Student: This site has an exposed helical valine, with three of the nanobody's hydrophobic side chains gathered around it. The target is a Dabb family protein from Coprobacillaceae.

Target sequence: MIKHMVMWNLQEGKTVEDAKMVKSKLEGLKNEIDFLKEIHVYLNYLTSSDRQIVLECLFETEDDLKAYQVHPKHVAVSNFVKSVTNDRVCIDYQM

Starting nanobody: QVQLQESGGGLVQAGGSLRLSCAASGNTSNIGLMGWYRQAPGKEREFVAGIVKGGKTLYADSVKGRFTISRDNAKNTVYLQMNSLKPEDTAVYYCAVLEEDPGDGYDFRAYWGQGTQVTVSS

The two are predicted to dock like this:
């Protein structure tokens, strides 16, 4: 099992409604990508946090993670995410 | 460091078939995905089909059931069999390789072929 975790900030001038759209679009991929085992997005507005948006995904294999990254439905969502976020960090690890 | 050699484009009547091929050479040890994108005049380049290192295949909804991607691992070559072609499939088709192991994992390193024209007449 592979855990894929990504965190972002919102771009300057973007709002909580943009972050909610990121959550909605990413979590909607659960219904479109059959090898995406789990996907969750959490929004955090605490001033002590270095990031406001966290994604966690679960895949059975590394090949499934790579297929997710290039999946046309994910690419469309990723383009939207890039348009409203910055400061992306990512860690992928085997469970 | 990856070089791509494409072939198989051309002019075909609607309902016809074409087969594209793309051979990768150079340092191919880190290829994570090989596939095809297309770009019609006035449109953005779009994903068509791809095959992941482990063999999983992906298709755009618009080509599912009509196109088949396959791979010969010994030759580092992918093939796109395009059946039941429609005028809407008219585009320049680009072979693409996505290299595994970019440092931060945000952007893949992509290598692109020169493109081959596919024209489907009505």
């Amino acid at each position: 099992m592979i855990k894929h975790m990504v965190m972002w900030n919102l771009q300057e001038g973007k709002t909580v409604e943009d972050a909610k759209m990121v959550k909605s679009k990413l979590e909607g991929l659960k219904n479109e990508i059959d090898f995406l085992k789990e996907i969750h997005v959490y929004l955090n507005y605490l001033t002590s946090s270095d990031r406001q948006i966290v994604l966690e995904c679960l895949f059975e294999t590394e090949d499934d993670l790579k297929a997710y990254q290039v999946h046309p439905k994910h690419v469309a969502v990723s383009n939207f995410v890039k348009s409203v976020t910055n400061d992306r960090v990512c860690i992928d690890y085997q469970m | 460091q990856v070089q791509l050699q494409e072939s198989g484009g051309g002019l075909v009547q609607a309902g016809g078939s074409l087969r594209l091929s793309c051979a990768a050479s150079g340092n191919t040890s880190n290829i994570g995905l090989m596939g095809w994108y297309r770009q019609a005049p006035g449109k953005e380049r779009e994903f068509v089909a791809g095959i992941v290192k482990g063999g999983k295949t992906l298709y755009a909804d618009s080509v599912k059931g009509r196109f088949t991607i396959s791979r010969d691992n010994a030759k580092n070559t992918v093939y796109l069999q395009m059946n039941s072609l429609k005028p809407e499939d008219t585009a320049v088709y680009y072979c693409a390789v996505l290299e595994e192991d970019p440092g931060d994992g945000y952007d893949f390193r992509a290598y692109w072929g020169q493109g081959t024209q596919v024209t489907v007449s009505s």

How should I read the candidates?

Tutor: That valine is the target's V70. Numbering runs sequentially along each chain, without an antibody scheme. Every structure and binding effect here is predicted, not measured. Each candidate is compared with the template, the best design so far.

Student: The first candidate has K56E and L98Y. In CDR2, K56 lies against the target's F35, D64 and A67, forming a salt bridge with D64. In CDR3, L98 touches V70. Is the prediction stronger binding or weaker?

Tutor: Weaker, with no reliable pose. Glutamate would put a negative charge beside D64, and tyrosine may crowd V70, but either substitution could be responsible.

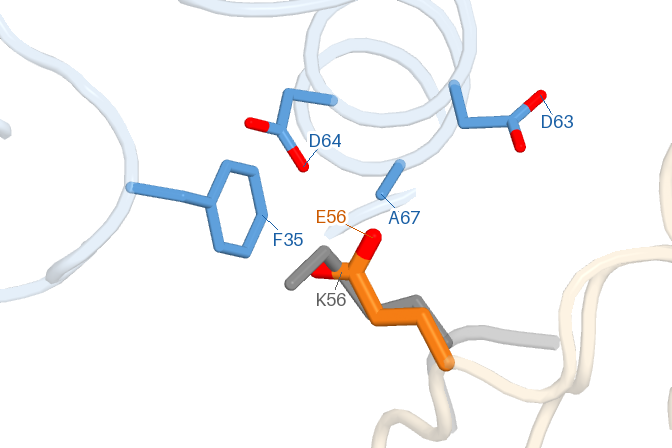
K56E, overlaid on the template's pose near F35, D64 and A67, with the old side chain gray, the new one orange and target residues blue. Dashes in these pictures mark polar contacts in a single prediction; the text goes by what most predictions agree on, which may be fewer bonds.

Student: L58D changes a CDR2 leucine resting on the target's F35 and H71. Is it predicted to bind worse?

Tutor: Yes, and its placement is uncertain. A short, charged side chain probably covers those rings poorly and is costly to take out of water.

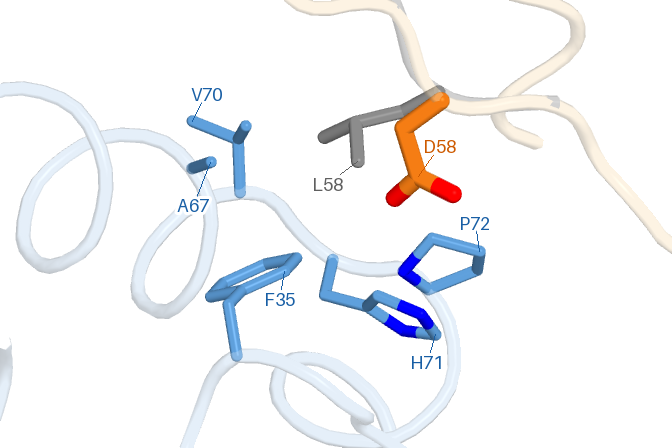
L58D, overlaid on the template's pose near F35 and H71.

Student: F108 in CDR3 contacts the target's Q69 and V70. Would F108M be expected to raise or lower binding?

Tutor: Neither, most likely. Methionine keeps those neighbors and reaches V75, so a flexible hydrophobic chain seems able to replace the ring. The template stays.

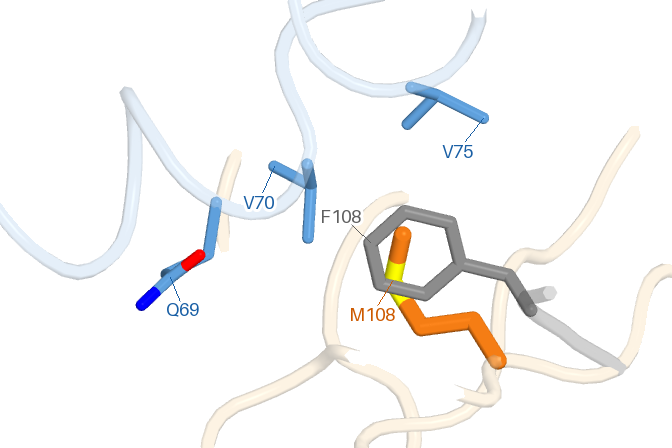
F108M beside Q69, V70 and V75, with the template overlaid on the new pose.

Student: G105 in CDR3 only grazes the target's Q69. Does G105P lose predicted affinity?

Tutor: No, it is preserved. Proline makes no lasting contact, while the binder's Y37 gains the target's P72 and its Y106 gains Q69. The loop apparently tolerates stiffening, but the substitution is not adopted.

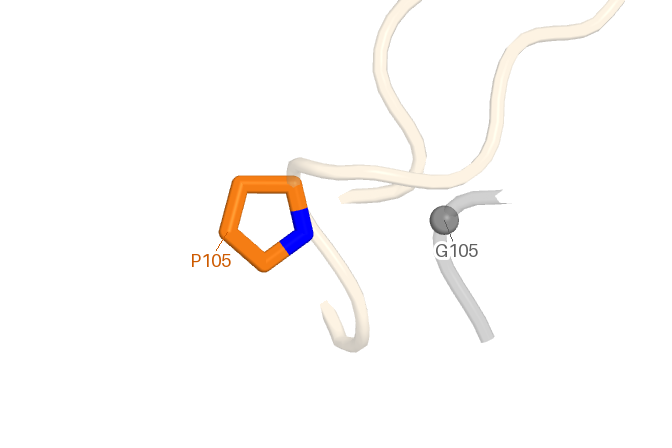
G105P, with the template overlaid on the new pose and no target residue near enough to draw.

Student: Next come Y106W and F108Y in CDR3. Y106 lies on the target's K82 and R88, and F108 on Q69 and V70. True or false: this candidate and the template should bind about equally?

Tutor: True, as modelled, so the template stands. W106 adds W8, S78 and V81, plus a backbone hydrogen bond to K82. Y108 shifts to V75, and the binder's L58 loses F35. Gains and losses may cancel.

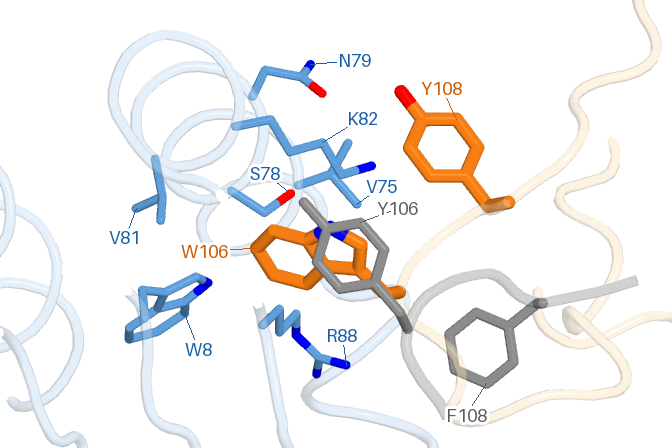
Y106W and F108Y among W8, V75, S78, V81, K82 and R88.

Student: What about L58H with G105E? L58 covers the target's F35 and H71, and G105 skims Q69. Stronger or weaker?

Tutor: Weaker by prediction, without a trustworthy pose. Polar histidine may suit those rings poorly, as aspartate seems to, though G105E could contribute too.

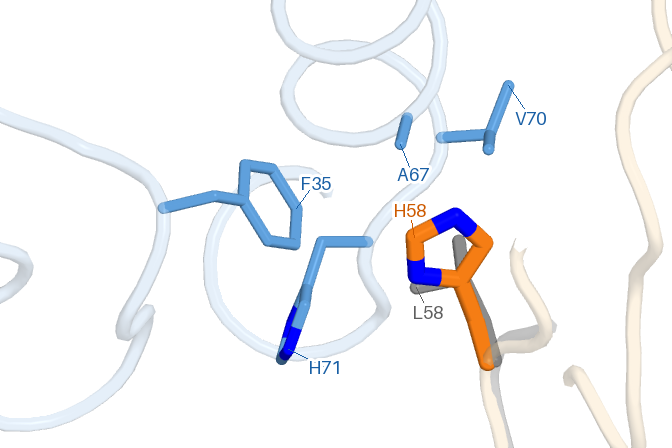
L58H, overlaid on the template's pose near F35 and H71.

Student: Now V52A and E100M. V52 in CDR2 touches the target's A67, while E100 in CDR3 has no stable partner. Is the computed binding worse?

Tutor: No, it is better, and this becomes the template. A52 still touches A67, and M100 reaches V70. Methionine may add hydrophobic cover while alanine eases the fit, but their effects cannot be separated.

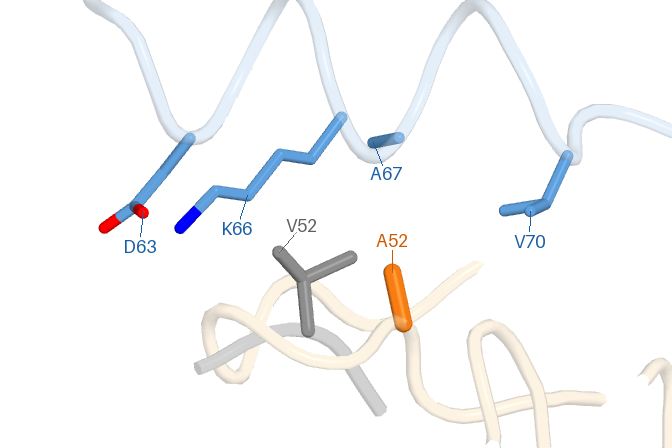
V52A near D63, K66, A67 and V70.

Student: Take L98R with Y106F. L98 touches the target's V70. Y106 lies on K82 and R88, now with a backbone hydrogen bond to K82. Would binding rise or fall?

Tutor: It is expected to fall. R98 touches V75 instead of V70. F106 keeps tyrosine's contacts and adds W8, and the binder's L33 gains P72. I suspect the charge among hydrophobic residues, although neither substitution is isolated.

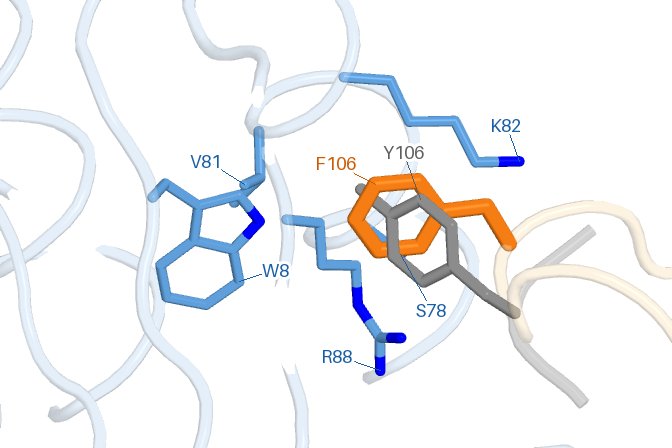
Y106F near W8, K82 and R88.

Student: K53 in CDR2 has no persistent contact with the target. Does K53S cost affinity?

Tutor: No, it gains predicted affinity and joins the template. Serine only brushes the target's K66, hardly enough to explain that. Removing a positive charge near another lysine may relieve repulsion.

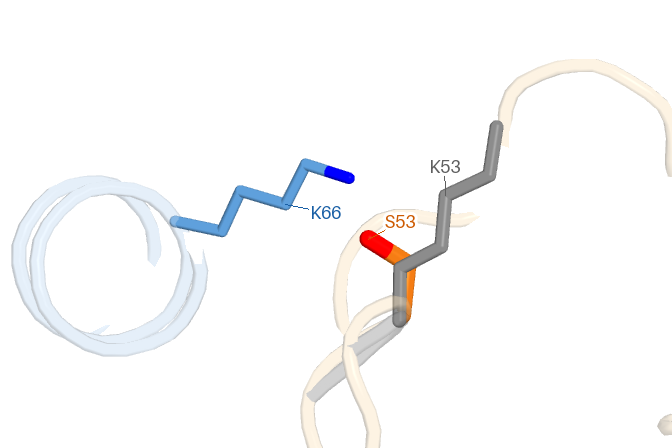
K53S beside K66.

Student: Consider L33R and K56R. L33 in CDR1 sits on the target's V70, and K56 meets F35, D64 and A67. My claim is that binding stays about equal. True or false?

Tutor: False; it is predicted to be far worse, with no dependable pose. R33 would bring charge against V70. R56 keeps its positive charge but changes shape, so it may share the blame.

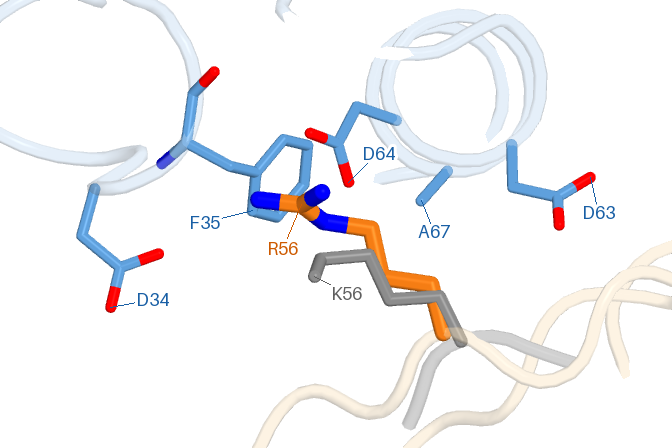
K56R, overlaid on the template's pose near F35, D64 and A67.

Student: L58I alters the leucine on the target's F35 and H71. Does that make a stronger or weaker binder?

Tutor: Neither; the predictions are equivalent, and leucine stays. Isoleucine keeps H71 but loses F35, and the binder's K56 packs less against D64. Remaining hydrophobic seems to be enough here.

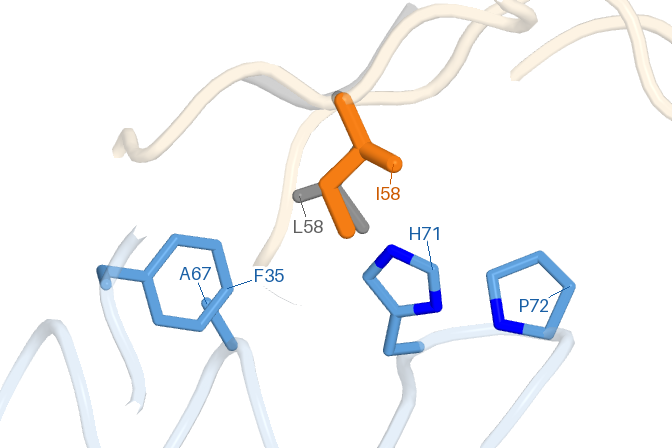
L58I near F35, A67, H71 and P72.

Student: Here are Y106S and A110Q, both in CDR3. Y106 currently touches the target's Q69 and R88, with its backbone hydrogen bond to K82. A110 has no regular contact. Is this candidate worse?

Tutor: No, it is predicted to bind better, and both enter the template. S106 retains the hydrogen bond and R88, Q110 makes no lasting contact, and the binder's L33 gains P72. The ring appears dispensable, but the contacts do not reveal which substitution helps.

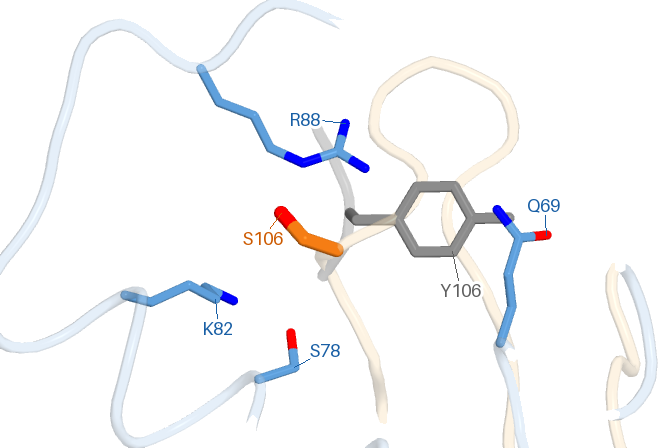
Y106S near Q69, S78, K82 and R88.

Student: G54 in CDR2 lightly touches the target's D63 and K66, and L98 rests on V70. Should G54S with L98Y raise or lower binding?

Tutor: Lower it greatly, according to the prediction, leaving the pose unresolved. Both candidates containing L98Y fare poorly, suggesting limited room beside V70. Yet both carry another substitution, and losing glycine could strain CDR2.

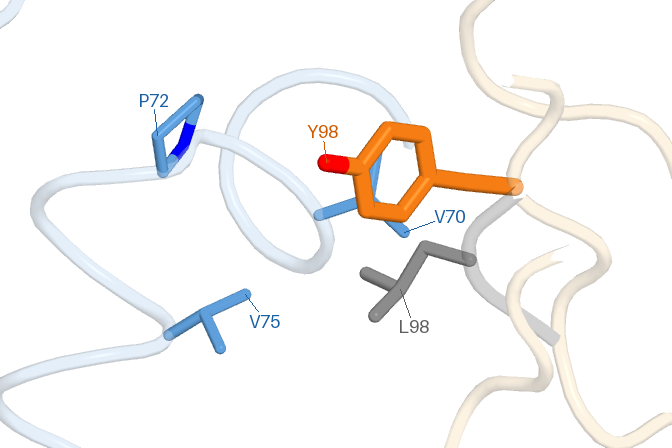
L98Y near V70, P72 and V75.

Student: Then L33P and F108L. L33 now contacts the target's V70 and P72, and F108 contacts Q69 and V75. Is affinity lost?

Tutor: Yes, the predicted loss is large, and no convincing pose emerges. Proline could distort CDR1 and uncover V70. Since methionine and tyrosine are tolerated at 108, I lean toward L33P, without clearing F108L.

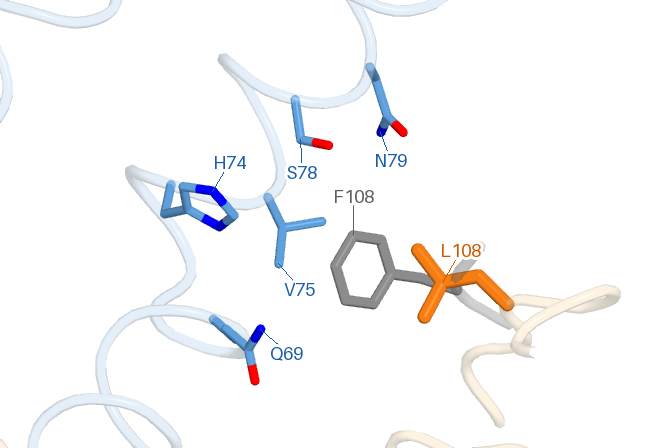
F108L, overlaid on the template's pose near Q69, H74 and V75.

Student: L58I returns on the current template, where leucine still touches the target's F35 and H71. About equal binding: true or false?

Tutor: True in the prediction, and again leucine stays. I58 keeps only H71, while the binder's D104 gains a salt bridge with R88, which might offset losing F35.

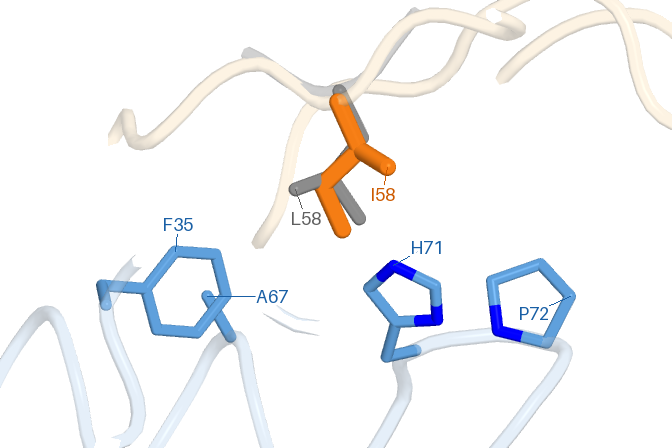
L58I beside F35, H71 and P72.

Student: G54N comes with K56Y. G54 grazes the target's D63 and K66, while K56 lies on F35 and A67 and pairs with D64. Stronger or weaker?

Tutor: Much weaker, as computed, and the pose is unreliable. Tyrosine cannot form that salt bridge, and asparagine may crowd a turn suited to glycine. Either could account for it.

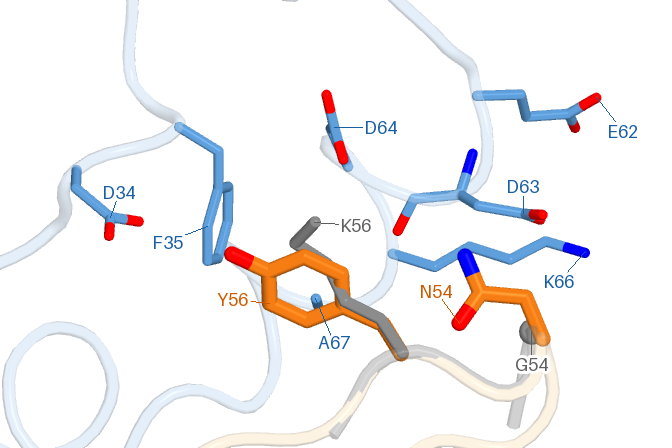
K56Y and G54N, overlaid on the template's pose near F35, D63, D64, K66 and A67.

Student: With L33M and G105A, the old leucine touches the target's V70 and P72, and the glycine just reaches R88. Is predicted binding worse?

Tutor: No, it is equivalent, so the template holds. M33 keeps V70 but loses P72, A105 brushes Q69 and R88, and the binder's F108 loses Q69. Methionine plausibly preserves the hydrophobic cover over V70.

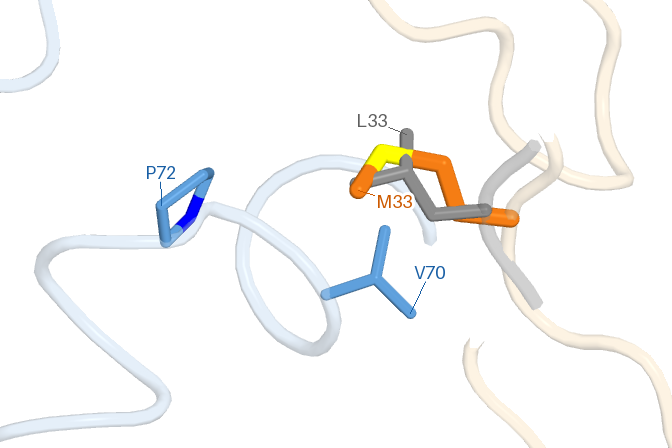
L33M beside V70 and P72.

Student: Which design comes out best overall?

Tutor: The one carrying V52A, K53S, E100M, Y106S and A110Q. Its predicted binding is far better than the starting nanobody's, with moderate confidence in the interface.

Final sequence: QVQLQESGGGLVQAGGSLRLSCAASGNTSNIGLMGWYRQAPGKEREFVAGIASGGKTLYADSVKGRFTISRDNAKNTVYLQMNSLKPEDTAVYYCAVLEMDPGDGSDFRQYWGQGTQVTVSS

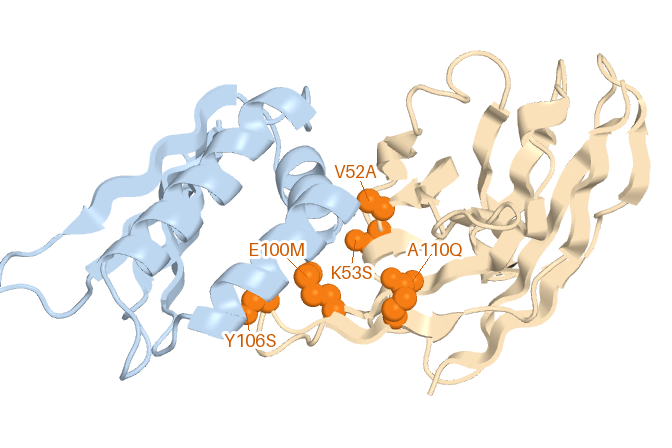
The final complex, with the target pale blue, the binder pale orange and side chains that differ from the start as orange spheres.

Student: So what does this target want from a binder?

Tutor: The predictions favor a hydrophobic center. The binder's L33 and L98 cover V70, L33 and framework F47 meet P72, and F108 lies on Q69 and V75. Methionine is tolerated at 33 or 108. Position 58 suits leucine or isoleucine beside H71, and alanine suffices at 52, against A67.

Around that center, the favored design pairs its K56 with the target's D64 and its D107 with K82. Serine is preferred to lysine at 53, near K66. It also serves at 106, where the backbone hydrogen bond to K82 needs no ring. M100 and Q110 arrive with improvements, but neither is isolated or has a steady contact in the final model.

The clearest thing to avoid is aspartate at 58. The predictions also disfavor candidates with histidine at 58, arginine or proline at 33, arginine or tyrosine at 98, or a replacement for G54 or K56, though all of those warnings come from paired substitutions.